Side-chain substitutions in a minibinder against a MOSC domain-containing protein

An aspartate in a surface loop is the most distinctive residue at this site on a MOSC domain-containing protein from Campylobacterota. The starting design, a 65-residue helical minibinder, reaches it from both its second and third helices.

Target sequence: MKMMSLHAIIIGEKAKEPLRYVESAQAVKGKGLEGDRYFYGQGTFNKPQLSQDVREISILPFESLAACNSRLESHLDFLDLRRNLIIKNFDASLLEEKIFSIGTTKFRIVRTCPPCRYLSRLLDEDMMKGLKHIGGYRALIVQSGMISVGDEISY

Starting binder: MTLLERLIALFGAKRERQIRQMERYARARNINLESMSPEQLRAAYLQFQAARRDARIRGEKLPGE

Folding the sequences together gives this model.
Amino acid sequence: MKMMSLHAIIIGEKAKEPLRYVESAQAVKGKGLEGDRYFYGQGTFNKPQLSQDVREISILPFESLAACNSRLESHLDFLDLRRNLIIKNFDASLLEEKIFSIGTTKFRIVRTCPPCRYLSRLLDEDMMKGLKHIGGYRALIVQSGMISVGDEISY
Amino acid sequence: MTLLERLIALFGAKRERQIRQMERYARARNINLESMSPEQLRAAYLQFQAARRDARIRGEKLPGE
């Protein structure tokens, strides 16, 4: 059995500040990753019909980038895909309906993260095709804590 | 081979619109694409796409638009 491990953490605050890699992050239940663009926003909580994923953390399998680039004949990188956590050897079937740990933080998967038309327009690529079935997952923080690059996922 | 033909060989005919946008961007910036190697053209394309992405995020036009 290959160990699932946190390859990268990606966060960013606002549209004019690019997403960036960090070596570690505070994860706060109900708020997300400190420093990330969704951590400080409150507008979407007042309108339930808006985004349902404001408080959710996005997870992308590490292997999805190469597969996406192969499908599209493109040269995207992880920052382009705009997911928070890049996890090597990610196998959602092992984590479904379970609480899992990364560092001192605990998570639960809540849904798949389908590709969206916004990402396609932003990147000027057919991301609906590129990420079909491999676009990752959304998770909730169920226990606050720290996460760091290199952390193994336990469940 | 023309510049356009070289770019289509590198990036694919499906990206002709993006290729033409990159050509306009390069012309507006006085960037000489004709003199670039295939590796340099790939890098120029990625730099162009990054600039386009940043402009879209900011609500701004690129040079050549």

That aspartate is target D124, and it meets binder R17, Q18 and R52. Beside it on the target are E125 and a helix ending in R121, L122 and L123, while the stretch from L72 to D80 forms another part of the site. Every structure here, and every gain, loss or tie, is a computational estimate rather than a measurement. Each mutant is made from the parent, meaning the best design so far, and compared with it.

1. The first mutant combines R15M and R17H. Binder R15, in a loop, hydrogen bonds to the backbone of target L72 and E73 and forms a salt bridge with E125, while R17 in helix 2 pairs with target D124. With these substitutions, predicted binding weakens sharply. No reliable bound arrangement emerges. Removing positive charge beside an acidic loop is a plausible cause, though the two effects cannot be separated.

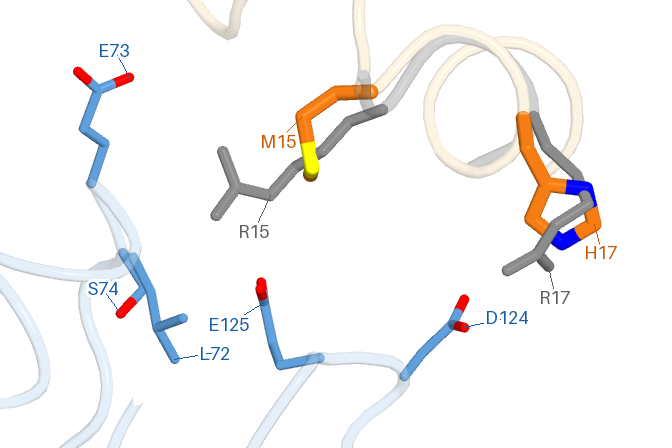
R15M and R17H overlaid on the parent's pose near target L72, E73, D124 and E125, with old side chains gray, new ones orange and target residues blue. Each close-up shows one of several predicted models, with close polar atoms joined by dashes; the text follows the consensus of the predictions, so the two can differ.

2. R42V and Q49L both sit in binder helix 3, where R42 grazes target H75 and Q49 brushes target L123 and D124. In this model, the pair appears to leave the binder much better at binding, and it becomes the parent. V42 makes no lasting contact, and L49 only skims H75. Elsewhere, binder R53 gains a salt bridge with target D77, R15 settles against target S74, and R52 shifts its backbone hydrogen bonding from target R121 and L122 to L123, while Q18 loses its packing against D124. The benefit may be indirect, through how the helix seats.

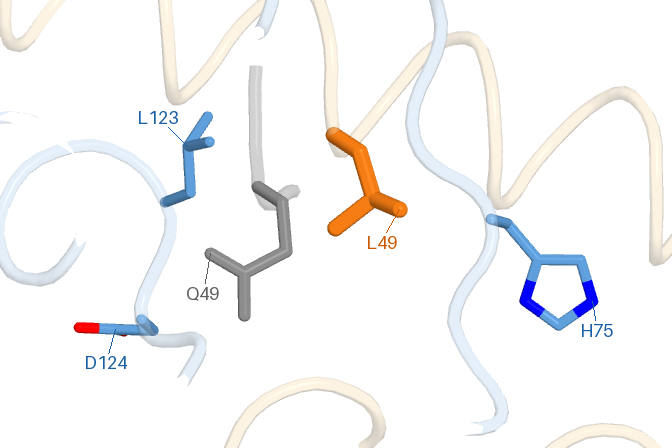
Q49L with target H75, L123 and D124.

3. R56L replaces a helix 3 arginine that hydrogen bonds to the backbone of target R121 and L122 and rests against L122. The predicted effect is strongly unfavorable for binding. The mutant cannot be placed with confidence. Backbone carbonyls at the end of a helix are good partners for arginine, and leucine's side chain has no hydrogen bond to offer them, which probably matters here.

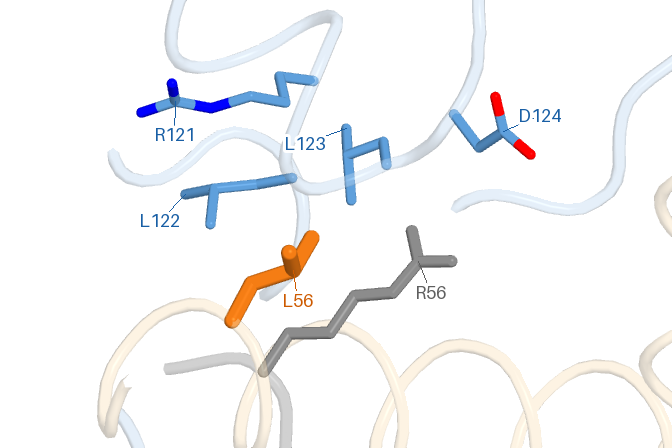
R56L with target R121, L122, L123 and D124.

4. R56W changes the same arginine, together with R58P, where the old helix 3 side chain lies against target P18. Upon these substitutions, the complex is predicted to form far less readily. Its geometry is uncertain. Tryptophan lacks arginine's charge and flexible reach, and proline can disrupt a helix, so either could be responsible.

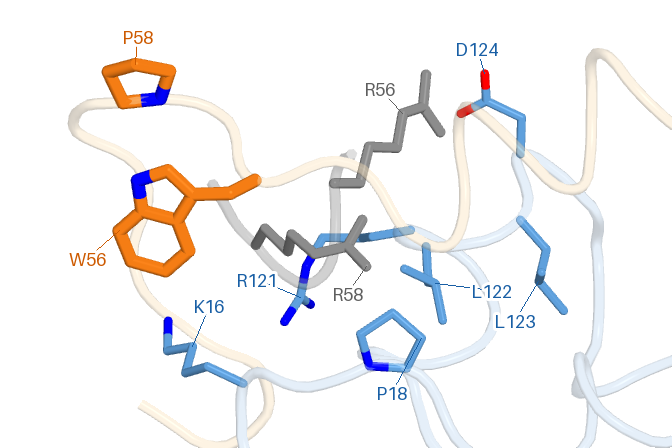
R56W and R58P overlaid on the parent's pose, near target K16, P18 and R121 through D124.

5. Next come R52Y and R53F in helix 3. Binder R52 bonds to the backbone of target L123 and pairs with D124, while R53 bridges to target D77 and D80 and lies against L122 and L123. The mutant is predicted to perform about like the parent, which stays. It docks differently, however, with Y52 against target S93 and F53 among A92, I109, V110, R111 and Y137. The tie therefore does not show that the original site accepts aromatics.

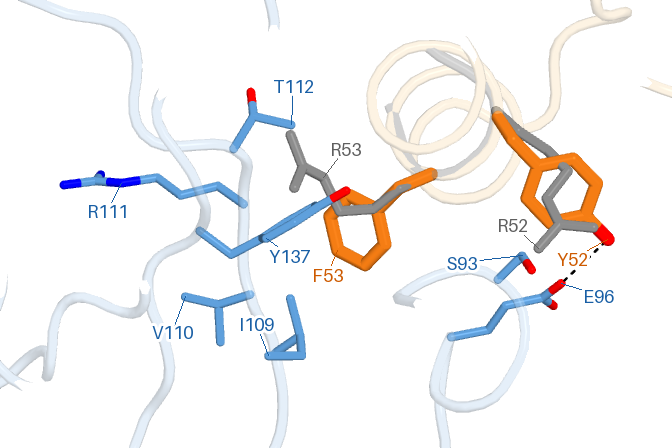
R52Y and R53F with the old binder overlaid on the new pose, near target S93, I109, V110, R111 and Y137.

6. L46I alters a helix 3 leucine that leans on target H75. Relative to the parent, it makes the modelled interaction stronger, and it is carried forward. I46 meets the same histidine, so the contacts do not explain the gain. Branching closer to the backbone may simply fit the ring better.

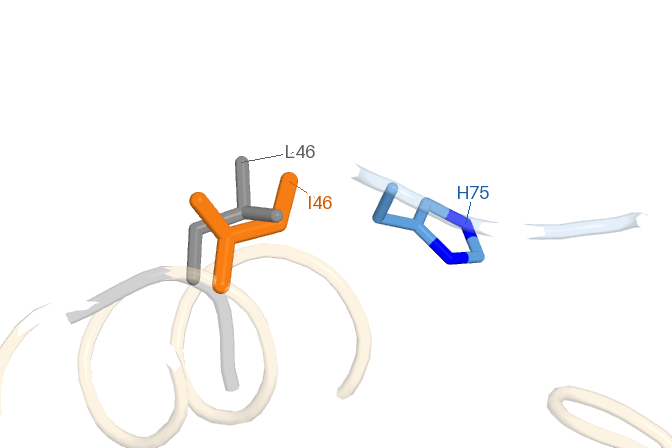
L46I with target H75.

7. Q18R is paired with I57D. Binder Q18, in helix 2, hydrogen bonds to the backbone of target D124, and I57, in helix 3, nestles among target K16, E17, P18 and L122. With both substitutions, predicted binding falls steeply. No dependable complex results. Aspartate would put a negative charge near E17 and the nonpolar P18 and L122, which looks costly, but the larger residue at 18 may contribute too.

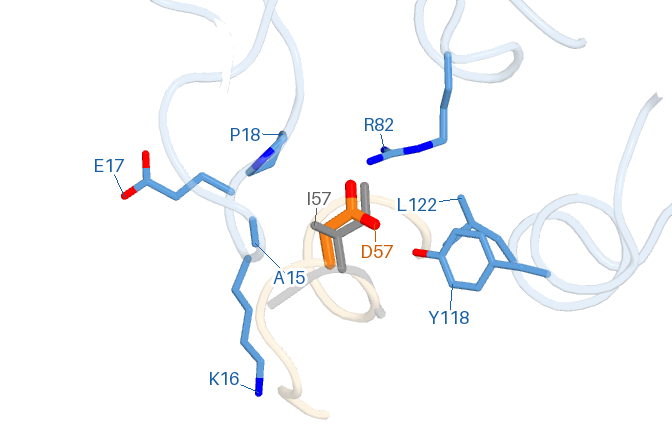
I57D overlaid on the parent's pose, among target K16, E17, P18 and L122.

8. F11V and R58M change a helix 1 phenylalanine touching target H75 and the arginine beside target P18. In this model, they appear to leave the binder worse at binding. Both new residues keep those partners, but binder Q18 loses its hydrogen bond to the D124 backbone. That loss, poorer coverage of H75 by valine, or the missing charge at 58 could each play a part.

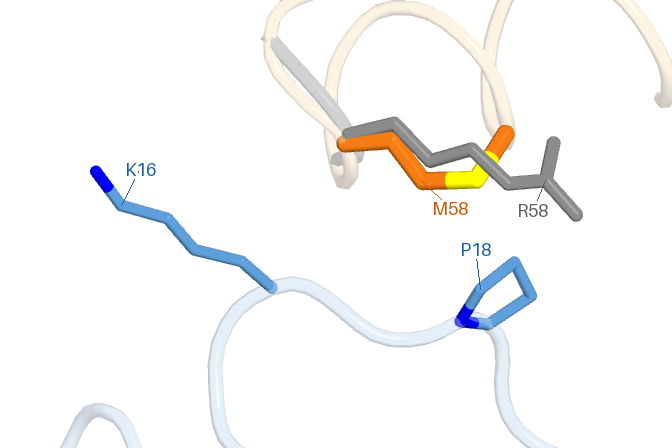
R58M with target K16 and P18.

9. D54M replaces a helix 3 aspartate that also sits against target P18. The computed effect is very unfavorable for binding. M54 still touches P18, but binder R52 loses its bond to the L123 backbone, and R53 and R56 lose the salt bridges they make in the parent to target D77 and D124, respectively. Perhaps the aspartate helps organize its arginine neighbors, a job methionine could not do.

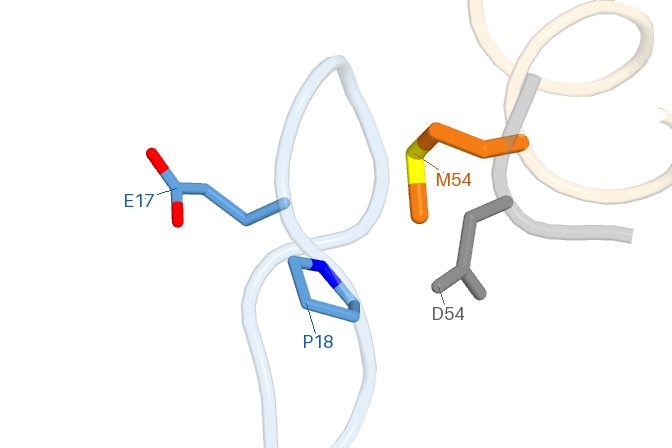
D54M with target E17 and P18.

10. This mutant carries L49S and R56F. Binder L49 only skims target H75, whereas R56 engages the R121 and L122 backbone as well as D124. After these substitutions, the complex is expected to form much less readily. S49 has no stable partner, and F56 lies against target Y118, R121 and L122 without the old polar bonds. Binder V42 now reaches H75, while R52 lets go of D124 and moves its hydrogen bond from L123 to L122. The added nonpolar contact apparently cannot make up for what is lost.

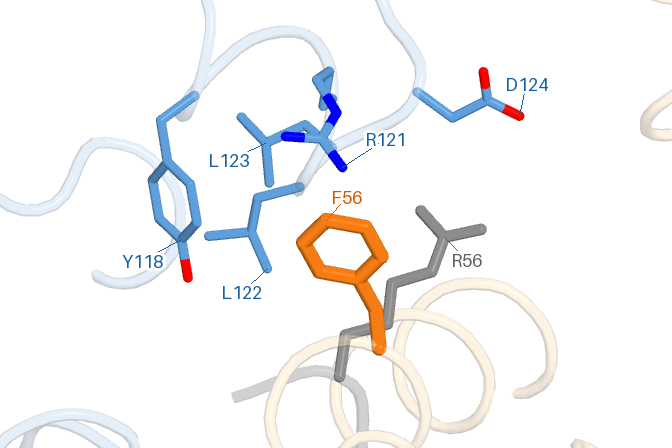
R56F with target Y118 and R121 through D124.

11. K14Y and R56Y replace a loop lysine bonded to the backbone of target L72 and the arginine serving target R121, L122 and D124. The mutant is predicted to underperform the parent by a wide margin. It finds no convincing position on the target. Tyrosine can donate a hydrogen bond, but its neutral hydroxyl is probably a poor stand-in for a charged group at one or both positions.

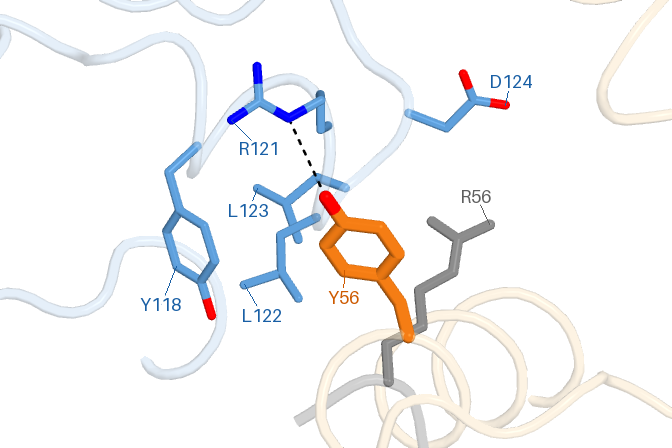
R56Y with target Y118 and R121 through D124.

12. K14M and R56K revisit those two residues and the same contacts. Relative to the parent, they make the computed interaction far weaker. Placement is again uncertain. Lysine keeps the charge at 56, so arginine's broad, flat hydrogen-bonding head may be what counts, although K14M confounds that reading.

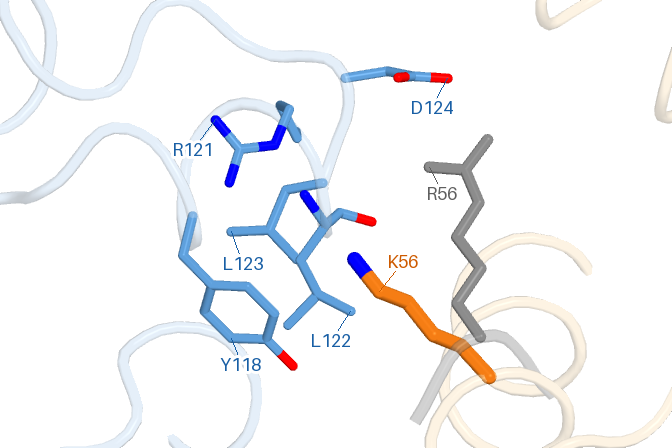
R56K overlaid on the parent's pose, near target Y118 and R121 through D124.

13. R56F now comes with R58L, exchanging the arginines at target L122 and P18 for hydrophobic residues. With this pair, predicted binding drops heavily. There is no trustworthy structure to read contacts from, but the result is consistent with a need for polar bonding at 56.

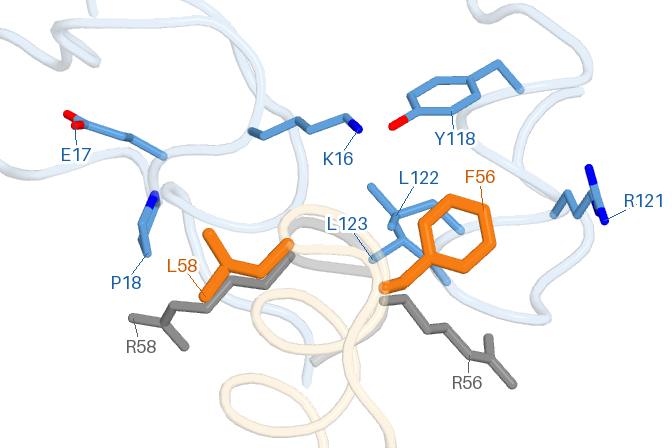
R56F and R58L with target K16, E17, P18, Y118 and L122.

14. R58P alone changes the helix 3 arginine lying against target P18. In this model, it appears to leave the binder far worse at binding. No well-defined complex is found, so the proline in mutant 4 is damaging even without R56W. Since the mutant containing R58M suffers less, backbone distortion seems a likelier cause than lost charge alone.

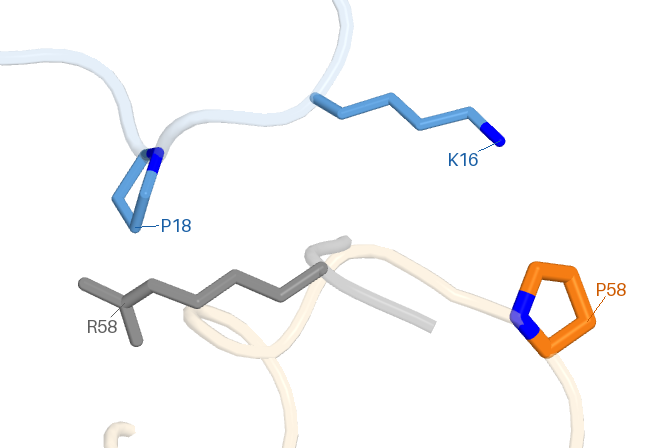
R58P overlaid on the parent's pose, near target K16 and P18.

15. R15K is combined with A50R. Binder R15 contacts target L72, E73, S74 and E125, while A50 in helix 3 has no consistent partner. The predicted effect is favorable for binding, and this mutant becomes the parent. K15 keeps the L72 backbone bond and the E125 salt bridge but gives up E73 and S74, and binder K14 loses its own bond to L72. R50 adds a salt bridge with target D77. That new pairing is an appealing explanation, but neither substitution is tested alone.

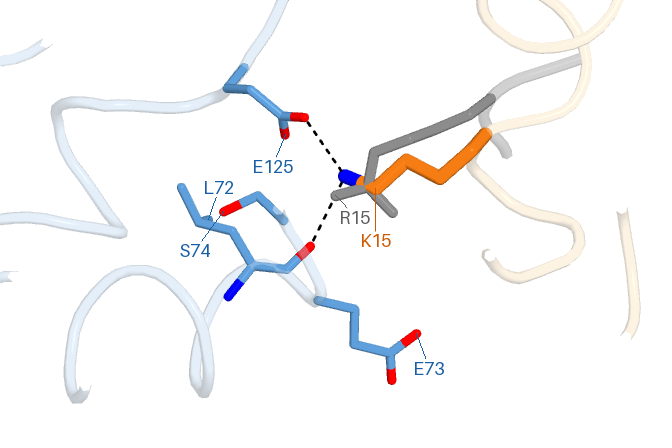
R15K with target L72, E73, S74 and E125.

16. I57Y changes the helix 3 isoleucine seated among target K16, E17, P18 and L122. Upon this substitution, the complex is predicted to form far less readily. Y57 keeps K16 and E17 but trades P18 and L122 for target A15 and R82, and binder R56 loses its salt bridge with D124. The ring is probably too large for the spot that isoleucine fills.

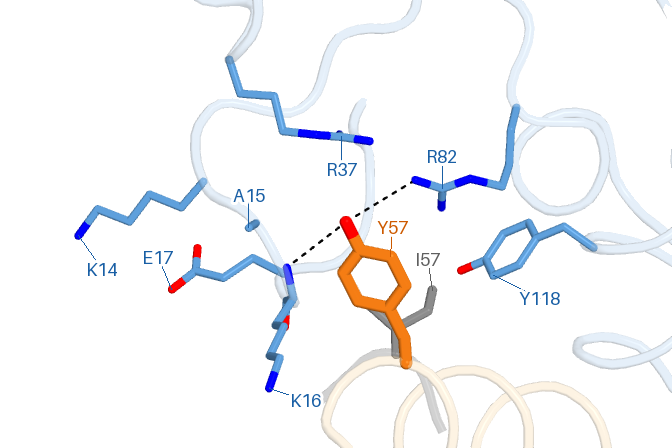
I57Y with target A15, K16, E17, R82 and Y118.

The best design overall is mutant 15, which carries R15K, R42V, L46I, Q49L and A50R and is predicted to bind far better than the starting design, with a confidently modelled interface.

Final binder: MTLLERLIALFGAKKERQIRQMERYARARNINLESMSPEQLVAAYIQFLRARRDARIRGEKLPGE

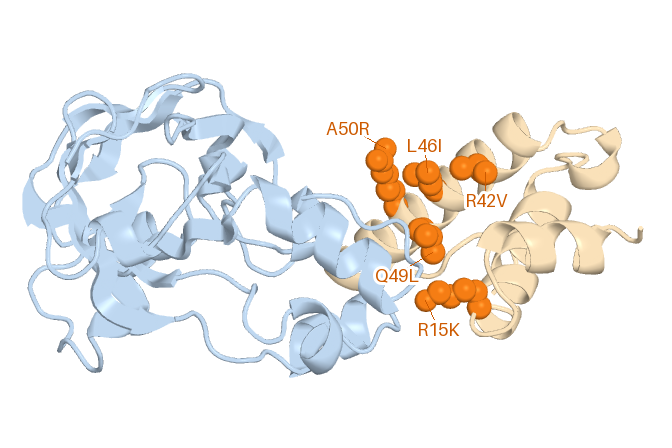
The whole final complex, with the target pale blue, the binder pale orange and side chains that differ from the start as orange spheres.

For this target, the predictions favor a binder helix that presents arginines to acidic side chains and exposed backbone. Binder R50 and R53 pair with target D77, R53 also reaches D80, and R52 and R56 combine salt bridges to D124 with hydrogen bonds to the R121 to L123 backbone. Every mutant that replaces R56 fares far worse, though only leucine is tested alone. Outside that helix, the favored design has a positive residue at 15 for target E125, and a glutamine at 18 that bonds to D124 and E125.

The predictions also favor nonpolar side chains of suitable shape, with binder F11 and I46 against target H75 and a compact I57 between target P18 and L122. V42 and L49 help as a pair despite little direct contact, and D54 and R58 are worth keeping beside P18. The things to avoid are proline at 58, methionine at 54, a bulky aromatic or probably an acid at 57, removing the positive charges at 15 and 17 together, and, if the binder is to stay at this site, paired aromatics at 52 and 53.